The target was a DUF3303 domain-containing protein from Thermoplasma, possibly a single domain of it: MAFVIFKSKGDDENAINNFLQEDRVSRMTVLKRDGSMYGEDGTIYLFEGNDEAVNYVKSIKPASMVELDSKEAEKIYRKIKEENDNAEEGMGFVFG

The starting binder was a nanobody of 117 residues: QVQLQESGGGLVQAGGSLRLSCAASGSTSSIYAMGWYRQAPGKQRELVAVIAGRYTNYADSVKGRFTISRDNAKNTVYLQMDSLRPEDTAVYYCNAFDDSDGGVTYWGQGTQVTVSS

Co-folded model of the target and the binder:
Amino acid sequence: MAFVIFKSKGDDENAINNFLQEDRVSRMTVLKRDGSMYGEDGTIYLFEGNDEAVNYVKSIKPASMVELDSKEAEKIYRKIKEENDNAEEGMGFVFG
Amino acid sequence: QVQLQESGGGLVQAGGSLRLSCAASGSTSSIYAMGWYRQAPGKQRELVAVIAGRYTNYADSVKGRFTISRDNAKNTVYLQMDSLRPEDTAVYYCNAFDDSDGGVTYWGQGTQVTVSS
Repeated sequence: MAFVIFKSKGDDENAINNFLQEDRVSRMTVLKRDGSMYGEDGTIYLFEGNDEAVNYVKSIKPASMVELDSKEAEKIYRKIKEENDNAEEGMGFVFG
Repeated sequence: QVQLQESGGGLVQAGGSLRLSCAASGSTSSIYAMGWYRQAPGKQRELVAVIAGRYTNYADSVKGRFTISRDNAKNTVYLQMDSLRPEDTAVYYCNAFDDSDGGVTYWGQGTQVTVSS
């Protein structure tokens, strides 16, 4: 599973909303986070899919969204996966 | 199962215009989006423009000068290139994004655009 992370400083909100509501994009797994939690200004958006779907998303992103470089994106991705794992463990204790 | 054929490239003077065409054939019913990329010698291939239904997106370097359009009846995408500059010189590739199997991309062979000063 491939991924890409974009960053936005909140400018051009209409273009970002149009992008997120684009039919194919709206059907992807998308995660929105406050970038300050990850050392970034603005808001970050994580997209997951096969290589072709990720490349497509890169081709249609608005100019106001900036693709994070791969090393930075990988660090953030790992933190997000760690957060999800911890939340699942907490839910398990609630059920068990 | 999709073939893409570009046409319309050539030599043009700076400030001039060209119109590229890319016709899709084969199993075209699942093509979701079409677009144009370009690659100059020694450079990485870069996005120029993409069209998906009514949604369009352009590279900053071509915004206001290039216009992408699509004729669904002809399964053809066009790139109108105006106010051409020498830095637009590249091989221009058409692509198509098919939404089958989570995503499949098809590429054309490319057409040379050369802008002389």

The target site combined helical residues, including Phe19, Arg24, Glu52, Tyr56, Ser59 and Ile60, with loop residues such as Glu22 and Lys61. The nanobody met it with all three binding loops (CDR1 to CDR3) and some framework. Numbering runs sequentially along each chain, without an antibody scheme. All structures and outcomes here were computed, and none was tested experimentally.

## Candidate 1: position 99

Phenylalanine in place of Asp99, in CDR3, was predicted to diminish binding. The aspartate had formed salt bridges with target Arg24 and Arg27, which an uncharged ring cannot do. No reliable binding arrangement emerged.

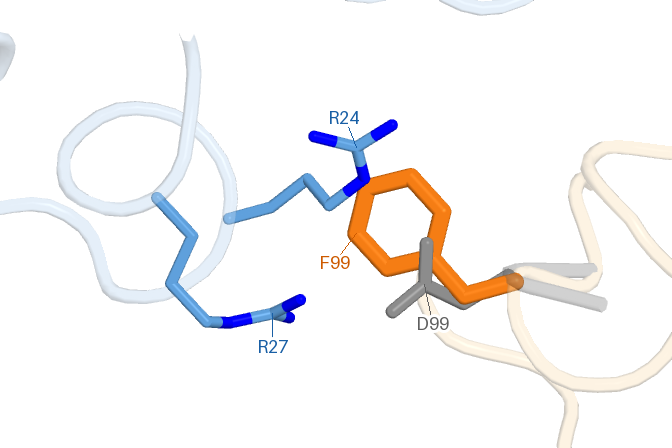
Phenylalanine (new, orange) in place of Asp99 (old, gray), overlaid on the earlier pose with target Arg24 and Arg27 (blue). The close-ups each come from a single predicted structure, whose polar contacts are dashed; only those that persist from model to model count as bonds in the text.

## Candidate 2: position 99

Threonine in place of Asp99 left predicted binding about the same. The nanobody adopted a different pose, in which Thr99 only grazed target Asn55. The salt bridges were apparently dispensable, but the starting design remained the running best.

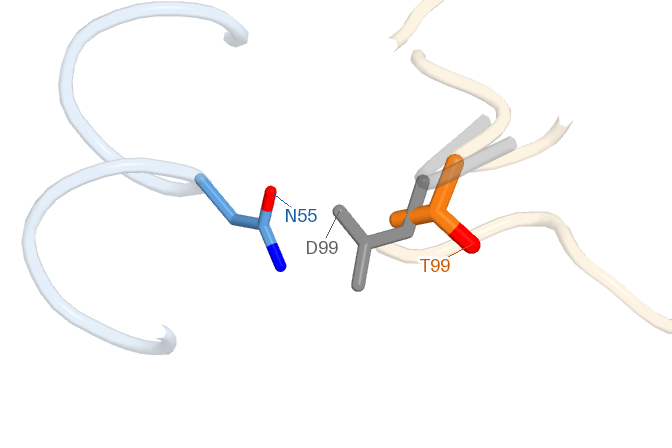
Threonine in place of Asp99, with target Asn55, in the new pose.

## Candidate 3: position 52

Threonine in place of Ala52, in CDR2, ranked worse. The alanine had just brushed target Glu22 and Tyr56, and the variant could not be placed reliably. There may have been little room for a branched side chain.

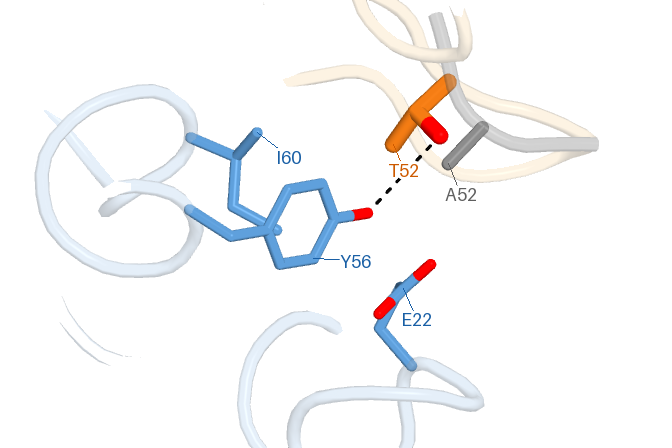
Threonine in place of Ala52, with target Glu22, Tyr56 and Ile60.

## Candidate 4: positions 32 and 59

With lysine in place of Tyr32 (CDR1) and proline in place of Ala59 (CDR2), the modelled interface improved, giving a new running best. Tyr32 had hydrogen-bonded to target Glu22 and the Arg24 backbone. Lys32 lost those bonds but still lay against Arg24 and Tyr56, despite sharing the arginine's positive charge. Pro59 rested on target Ala63, whereas the alanine had made no steady contact.

The pose also shifted. Binder Asn57 gave up its hydrogen bond to the target's Ser59 backbone, bonded to the Ala63 backbone and met Pro62. Binder Phe97 reached target Asn55, while binder Ala33 and Leu47 drew away from target Tyr56 and Ser59, respectively. This comparison could not apportion credit between the substitutions.

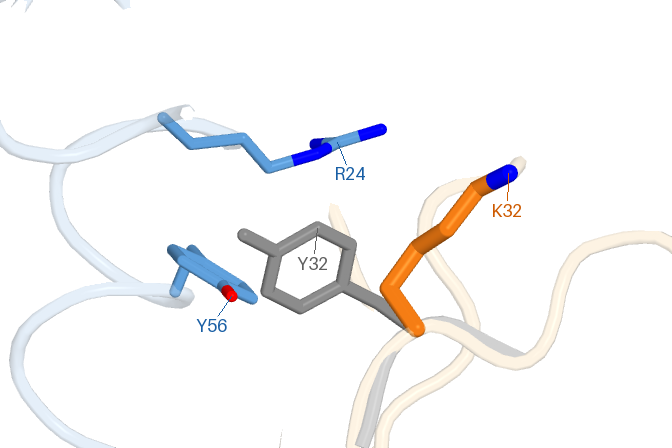
Lysine in place of Tyr32, with target Arg24 and Tyr56, in the new pose.

## Candidate 5: position 33

Predicted binding was far weaker with leucine in place of Ala33, in CDR1. The alanine had sat at the edge of contact with target Tyr56, Ser59 and Ile60. Leucine yielded no dependable pose, suggesting that a light contact need not mean space to fill.

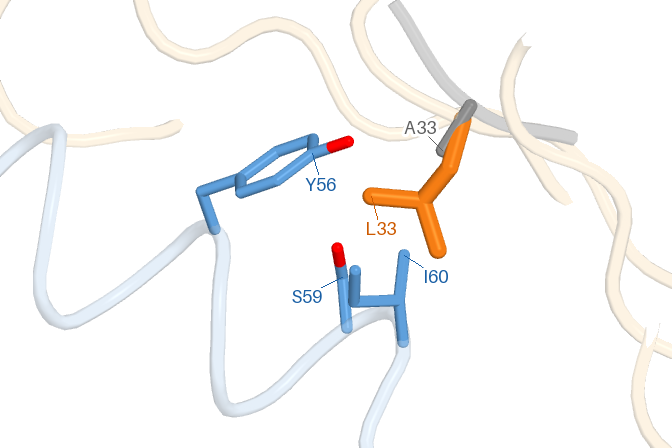
Leucine in place of Ala33, overlaid on the earlier pose with target Tyr56, Ser59 and Ile60.

## Candidate 6: position 99

Serine in place of Asp99 was predicted to boost binding greatly, and was carried forward. In the shifted pose, Asp99 had paired with target Arg24 but also pressed against the negatively charged Glu52. Serine kept the Glu52 contact without the repulsion, and binder Phe97 settled against Glu52 too. Relieving that repulsion with a small side chain probably outweighed the lost salt bridge.

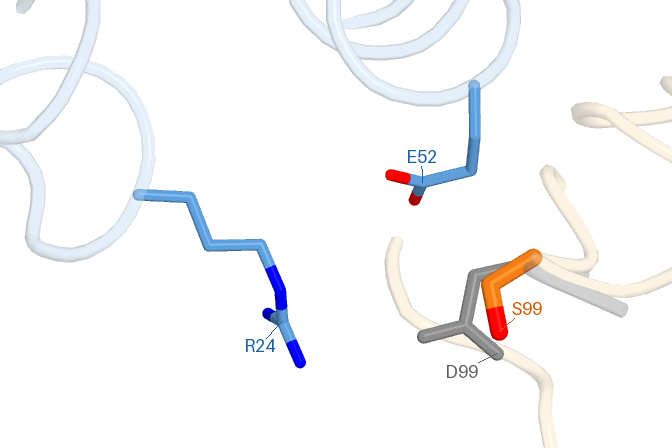
Serine in place of Asp99, with target Arg24 and Glu52.

## Candidate 7: positions 32 and 33

Arginine in place of Lys32, together with leucine in place of Ala33, ranked far worse. No credible pose remained to preserve the lysine's contacts with target Arg24 and Tyr56. Leucine had already been damaging alone, so the arginine's own effect stayed unknown.

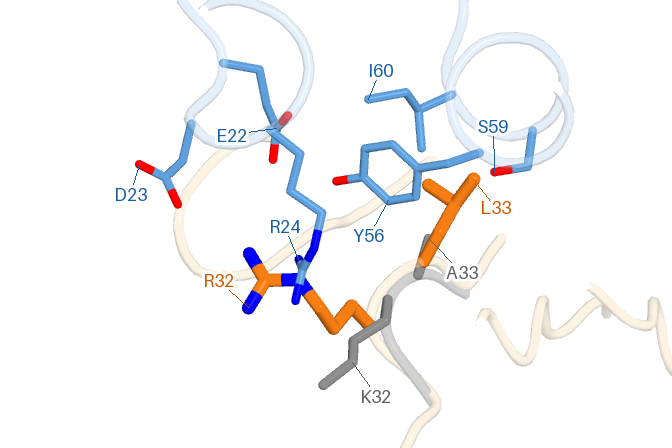
Arginine in place of Lys32 and leucine in place of Ala33, overlaid on the earlier pose with target Glu22, Arg24, Tyr56, Ser59 and Ile60.

## Candidate 8: position 97

The modelled interface deteriorated sharply with leucine in place of Phe97, in CDR3. The ring had spanned target Glu52, Asn55, Tyr56 and Ser59 along a helix. Leucine is also hydrophobic, but it gave no settled pose, perhaps because it lacks that broad, flat face.

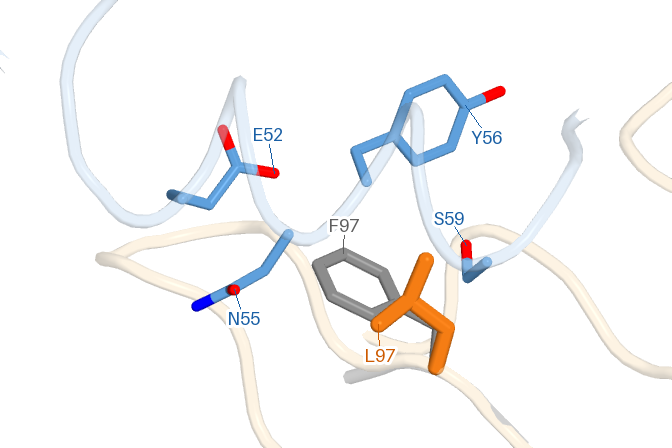
Leucine in place of Phe97, overlaid on the earlier pose with target Glu52, Asn55, Tyr56 and Ser59.

## Candidate 9: position 57

Valine in place of Asn57, in CDR2, made predicted binding much weaker. Asparagine had leaned on target Pro62 and hydrogen-bonded to the Ala63 backbone. Valine's side chain cannot form such a bond, which may explain why its pose was uncertain.

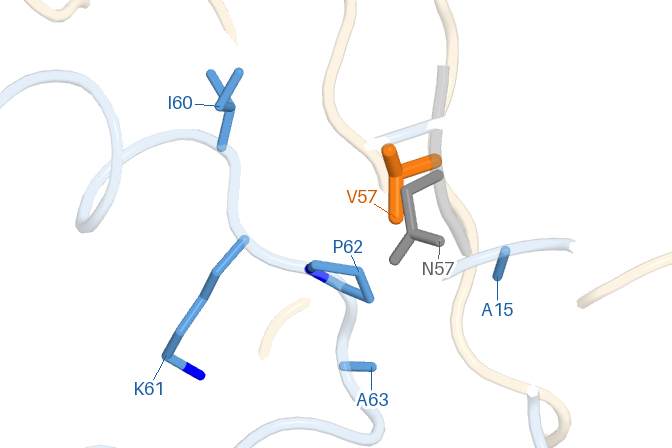
Valine in place of Asn57, overlaid on the earlier pose with target Ile60, Lys61, Pro62 and Ala63.

## Candidate 10: position 32

Tyrosine in place of Lys32, restoring the original residue, ranked far worse. The nanobody took another pose, in which the tyrosine left target Arg24, hydrogen-bonded to Glu52 and lay against Asn55 and Tyr56. Those plausible contacts did not explain the drop, but lysine was clearly preferred alongside binder Pro59 and Ser99.

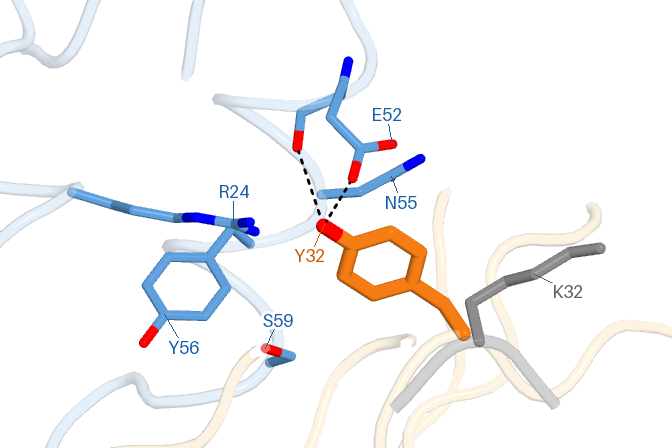
Tyrosine in place of Lys32, with target Arg24, Glu52, Asn55 and Tyr56, in the new pose.

## Candidate 11: position 99

Asparagine in place of Ser99 was predicted to diminish binding severely. Serine had fitted against target Glu52, whereas the variant found no convincing placement. Since asparagine is neutral and about as large as aspartate, size probably mattered here as well as charge.

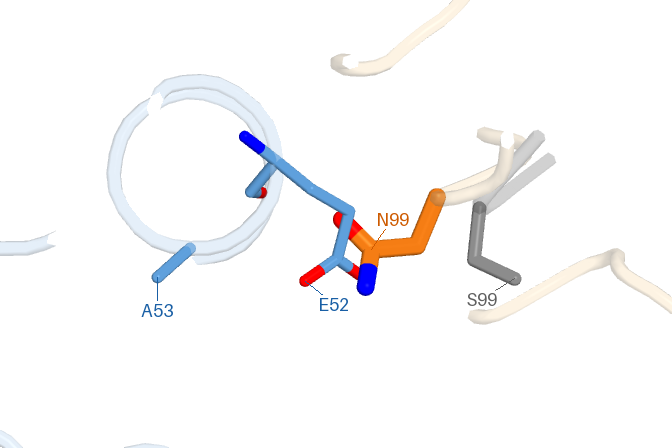
Asparagine in place of Ser99, overlaid on the earlier pose with target Glu52 and Ala53.

## Candidate 12: position 57

With aspartate in place of Asn57, predicted binding was stronger, and this candidate became the running best. The similarly shaped aspartate kept the contact with target Pro62 and the hydrogen bond to the Ala63 backbone. Elsewhere, binder framework Lys63 gained a salt bridge with target Asp12, so the benefit may have been partly indirect.

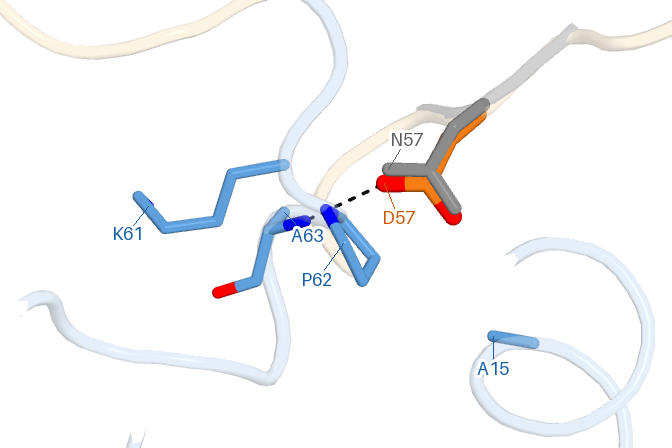
Aspartate in place of Asn57, with target Ala15, Lys61, Pro62 and Ala63.

## Candidate 13: position 97

Lysine in place of Phe97 ranked far worse and left the pose unresolved. Although target Glu52 offered a nearby opposite charge, a slender, flexible chain apparently could not replace the ring's cover of the helix.

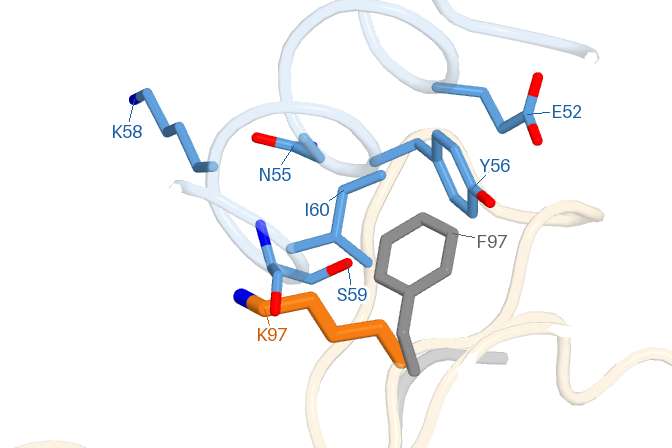
Lysine in place of Phe97, overlaid on the earlier pose with target Glu52, Asn55, Tyr56 and Ser59.

## Candidate 14: positions 55 and 59

With methionine in place of Tyr55 and valine in place of Pro59, both in CDR2, the modelled interface deteriorated badly. Methionine still met target Phe19 and Glu22, but lost the tyrosine's contacts with Asn18 and Ile60, including a hydrogen bond to the Ile60 backbone. Valine only skimmed target Ala63. Binder Ala52 reached Ile60, and binder Asp57 came near the like-charged target Asp12. Either substitution could have contributed.

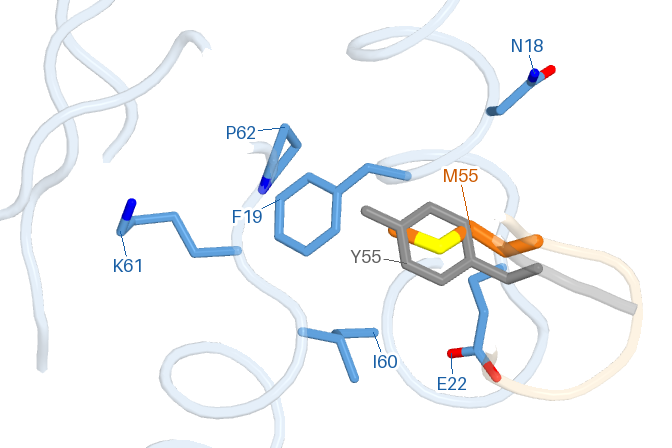
Methionine in place of Tyr55, with target Asn18, Phe19, Glu22 and Ile60.

## Candidate 15: position 97

Predicted binding was far weaker with isoleucine in place of Phe97. Of the ring's partners on the target, it retained only Ser59. Binder Leu47 and Pro59 also lost hold of target Ala63, although binder Ala52 met Glu22. The ring seemed to steady the wider interface.

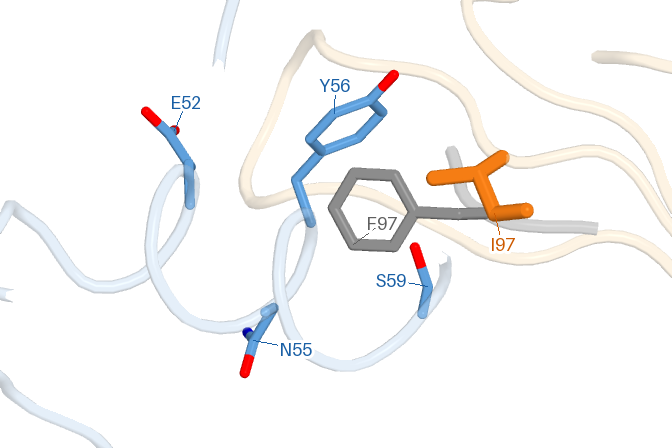
Isoleucine in place of Phe97, with target Glu52, Asn55, Tyr56 and Ser59.

## Candidate 16: position 57

Glutamate in place of Asp57 ranked worse. The longer side chain still touched target Pro62, but lost the bond to the Ala63 backbone and approached the negative Asp12. Binder Lys63 lost its salt bridge, and binder Leu47 and Pro59 left target Ala63. With the charge unchanged, length was the likely problem.

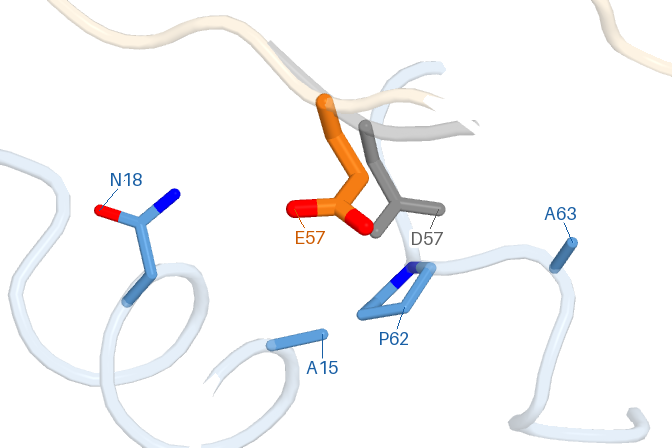
Glutamate in place of Asp57, with target Ala15, Asn18, Pro62 and Ala63.

## Candidate 17: position 55

Phenylalanine in place of Tyr55 was predicted to diminish binding. The ring still lay against target Asn18, Phe19, Glu22 and Ile60, but the hydrogen bond to the Ile60 backbone disappeared. That pointed to a useful role for the tyrosine's hydroxyl.

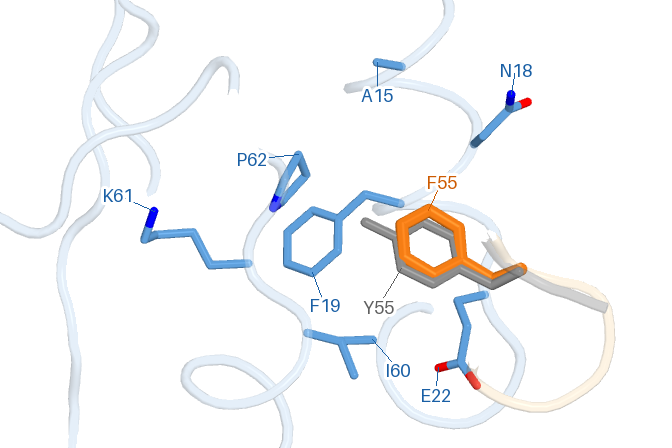
Phenylalanine in place of Tyr55, with target Asn18, Phe19, Glu22 and Ile60.

## What this target wants from a binder

Candidate 12 was the best overall, carrying Lys32, Asp57, Pro59 and Ser99. It ranked far better than the start, with a confidently predicted interface.

Its sequence was: QVQLQESGGGLVQAGGSLRLSCAASGSTSSIKAMGWYRQAPGKQRELVAVIAGRYTDYPDSVKGRFTISRDNAKNTVYLQMDSLRPEDTAVYYCNAFDSSDGGVTYWGQGTQVTVSS

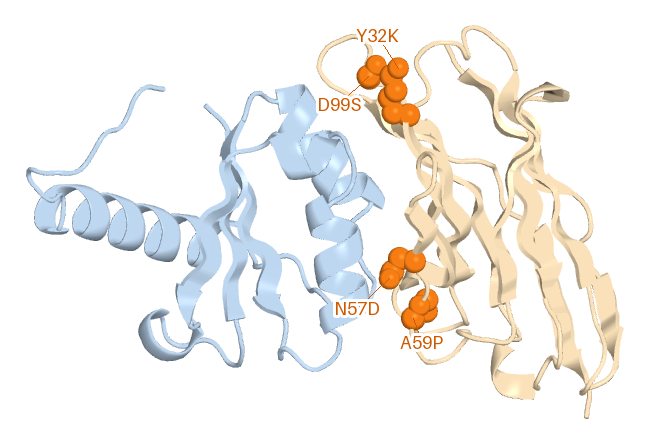
The final complex, with the target pale blue, the binder pale orange and the substituted side chains as orange spheres.

The predictions favored two aromatic anchors on the binder: Phe97 across the target helix from Glu52 to Ser59, and Tyr55 against Asn18, Phe19 and Glu22, with its hydroxyl available to the Ile60 backbone. They also favored a short hydrogen-bonding side chain at binder position 57, preferably aspartate, for the target's Ala63 backbone, and a small neutral serine at 99 beside Glu52.

Binder Lys32 was preferred to tyrosine against target Tyr56, despite nearby Arg24. Binder Pro59 sat against target Ala63, though it was never tested alone. Supporting contacts came from binder Leu47 on Ala63, Val50 on Ile60, Lys63 pairing with Asp12, and the Gly102 backbone bonding to Glu52 and Asn55.

The predictions argued against enlarging binder Ala33 or Ala52, losing the ring at 97 or the hydroxyl at 55, using valine or glutamate at 57, and placing an acidic or bulky residue at 99.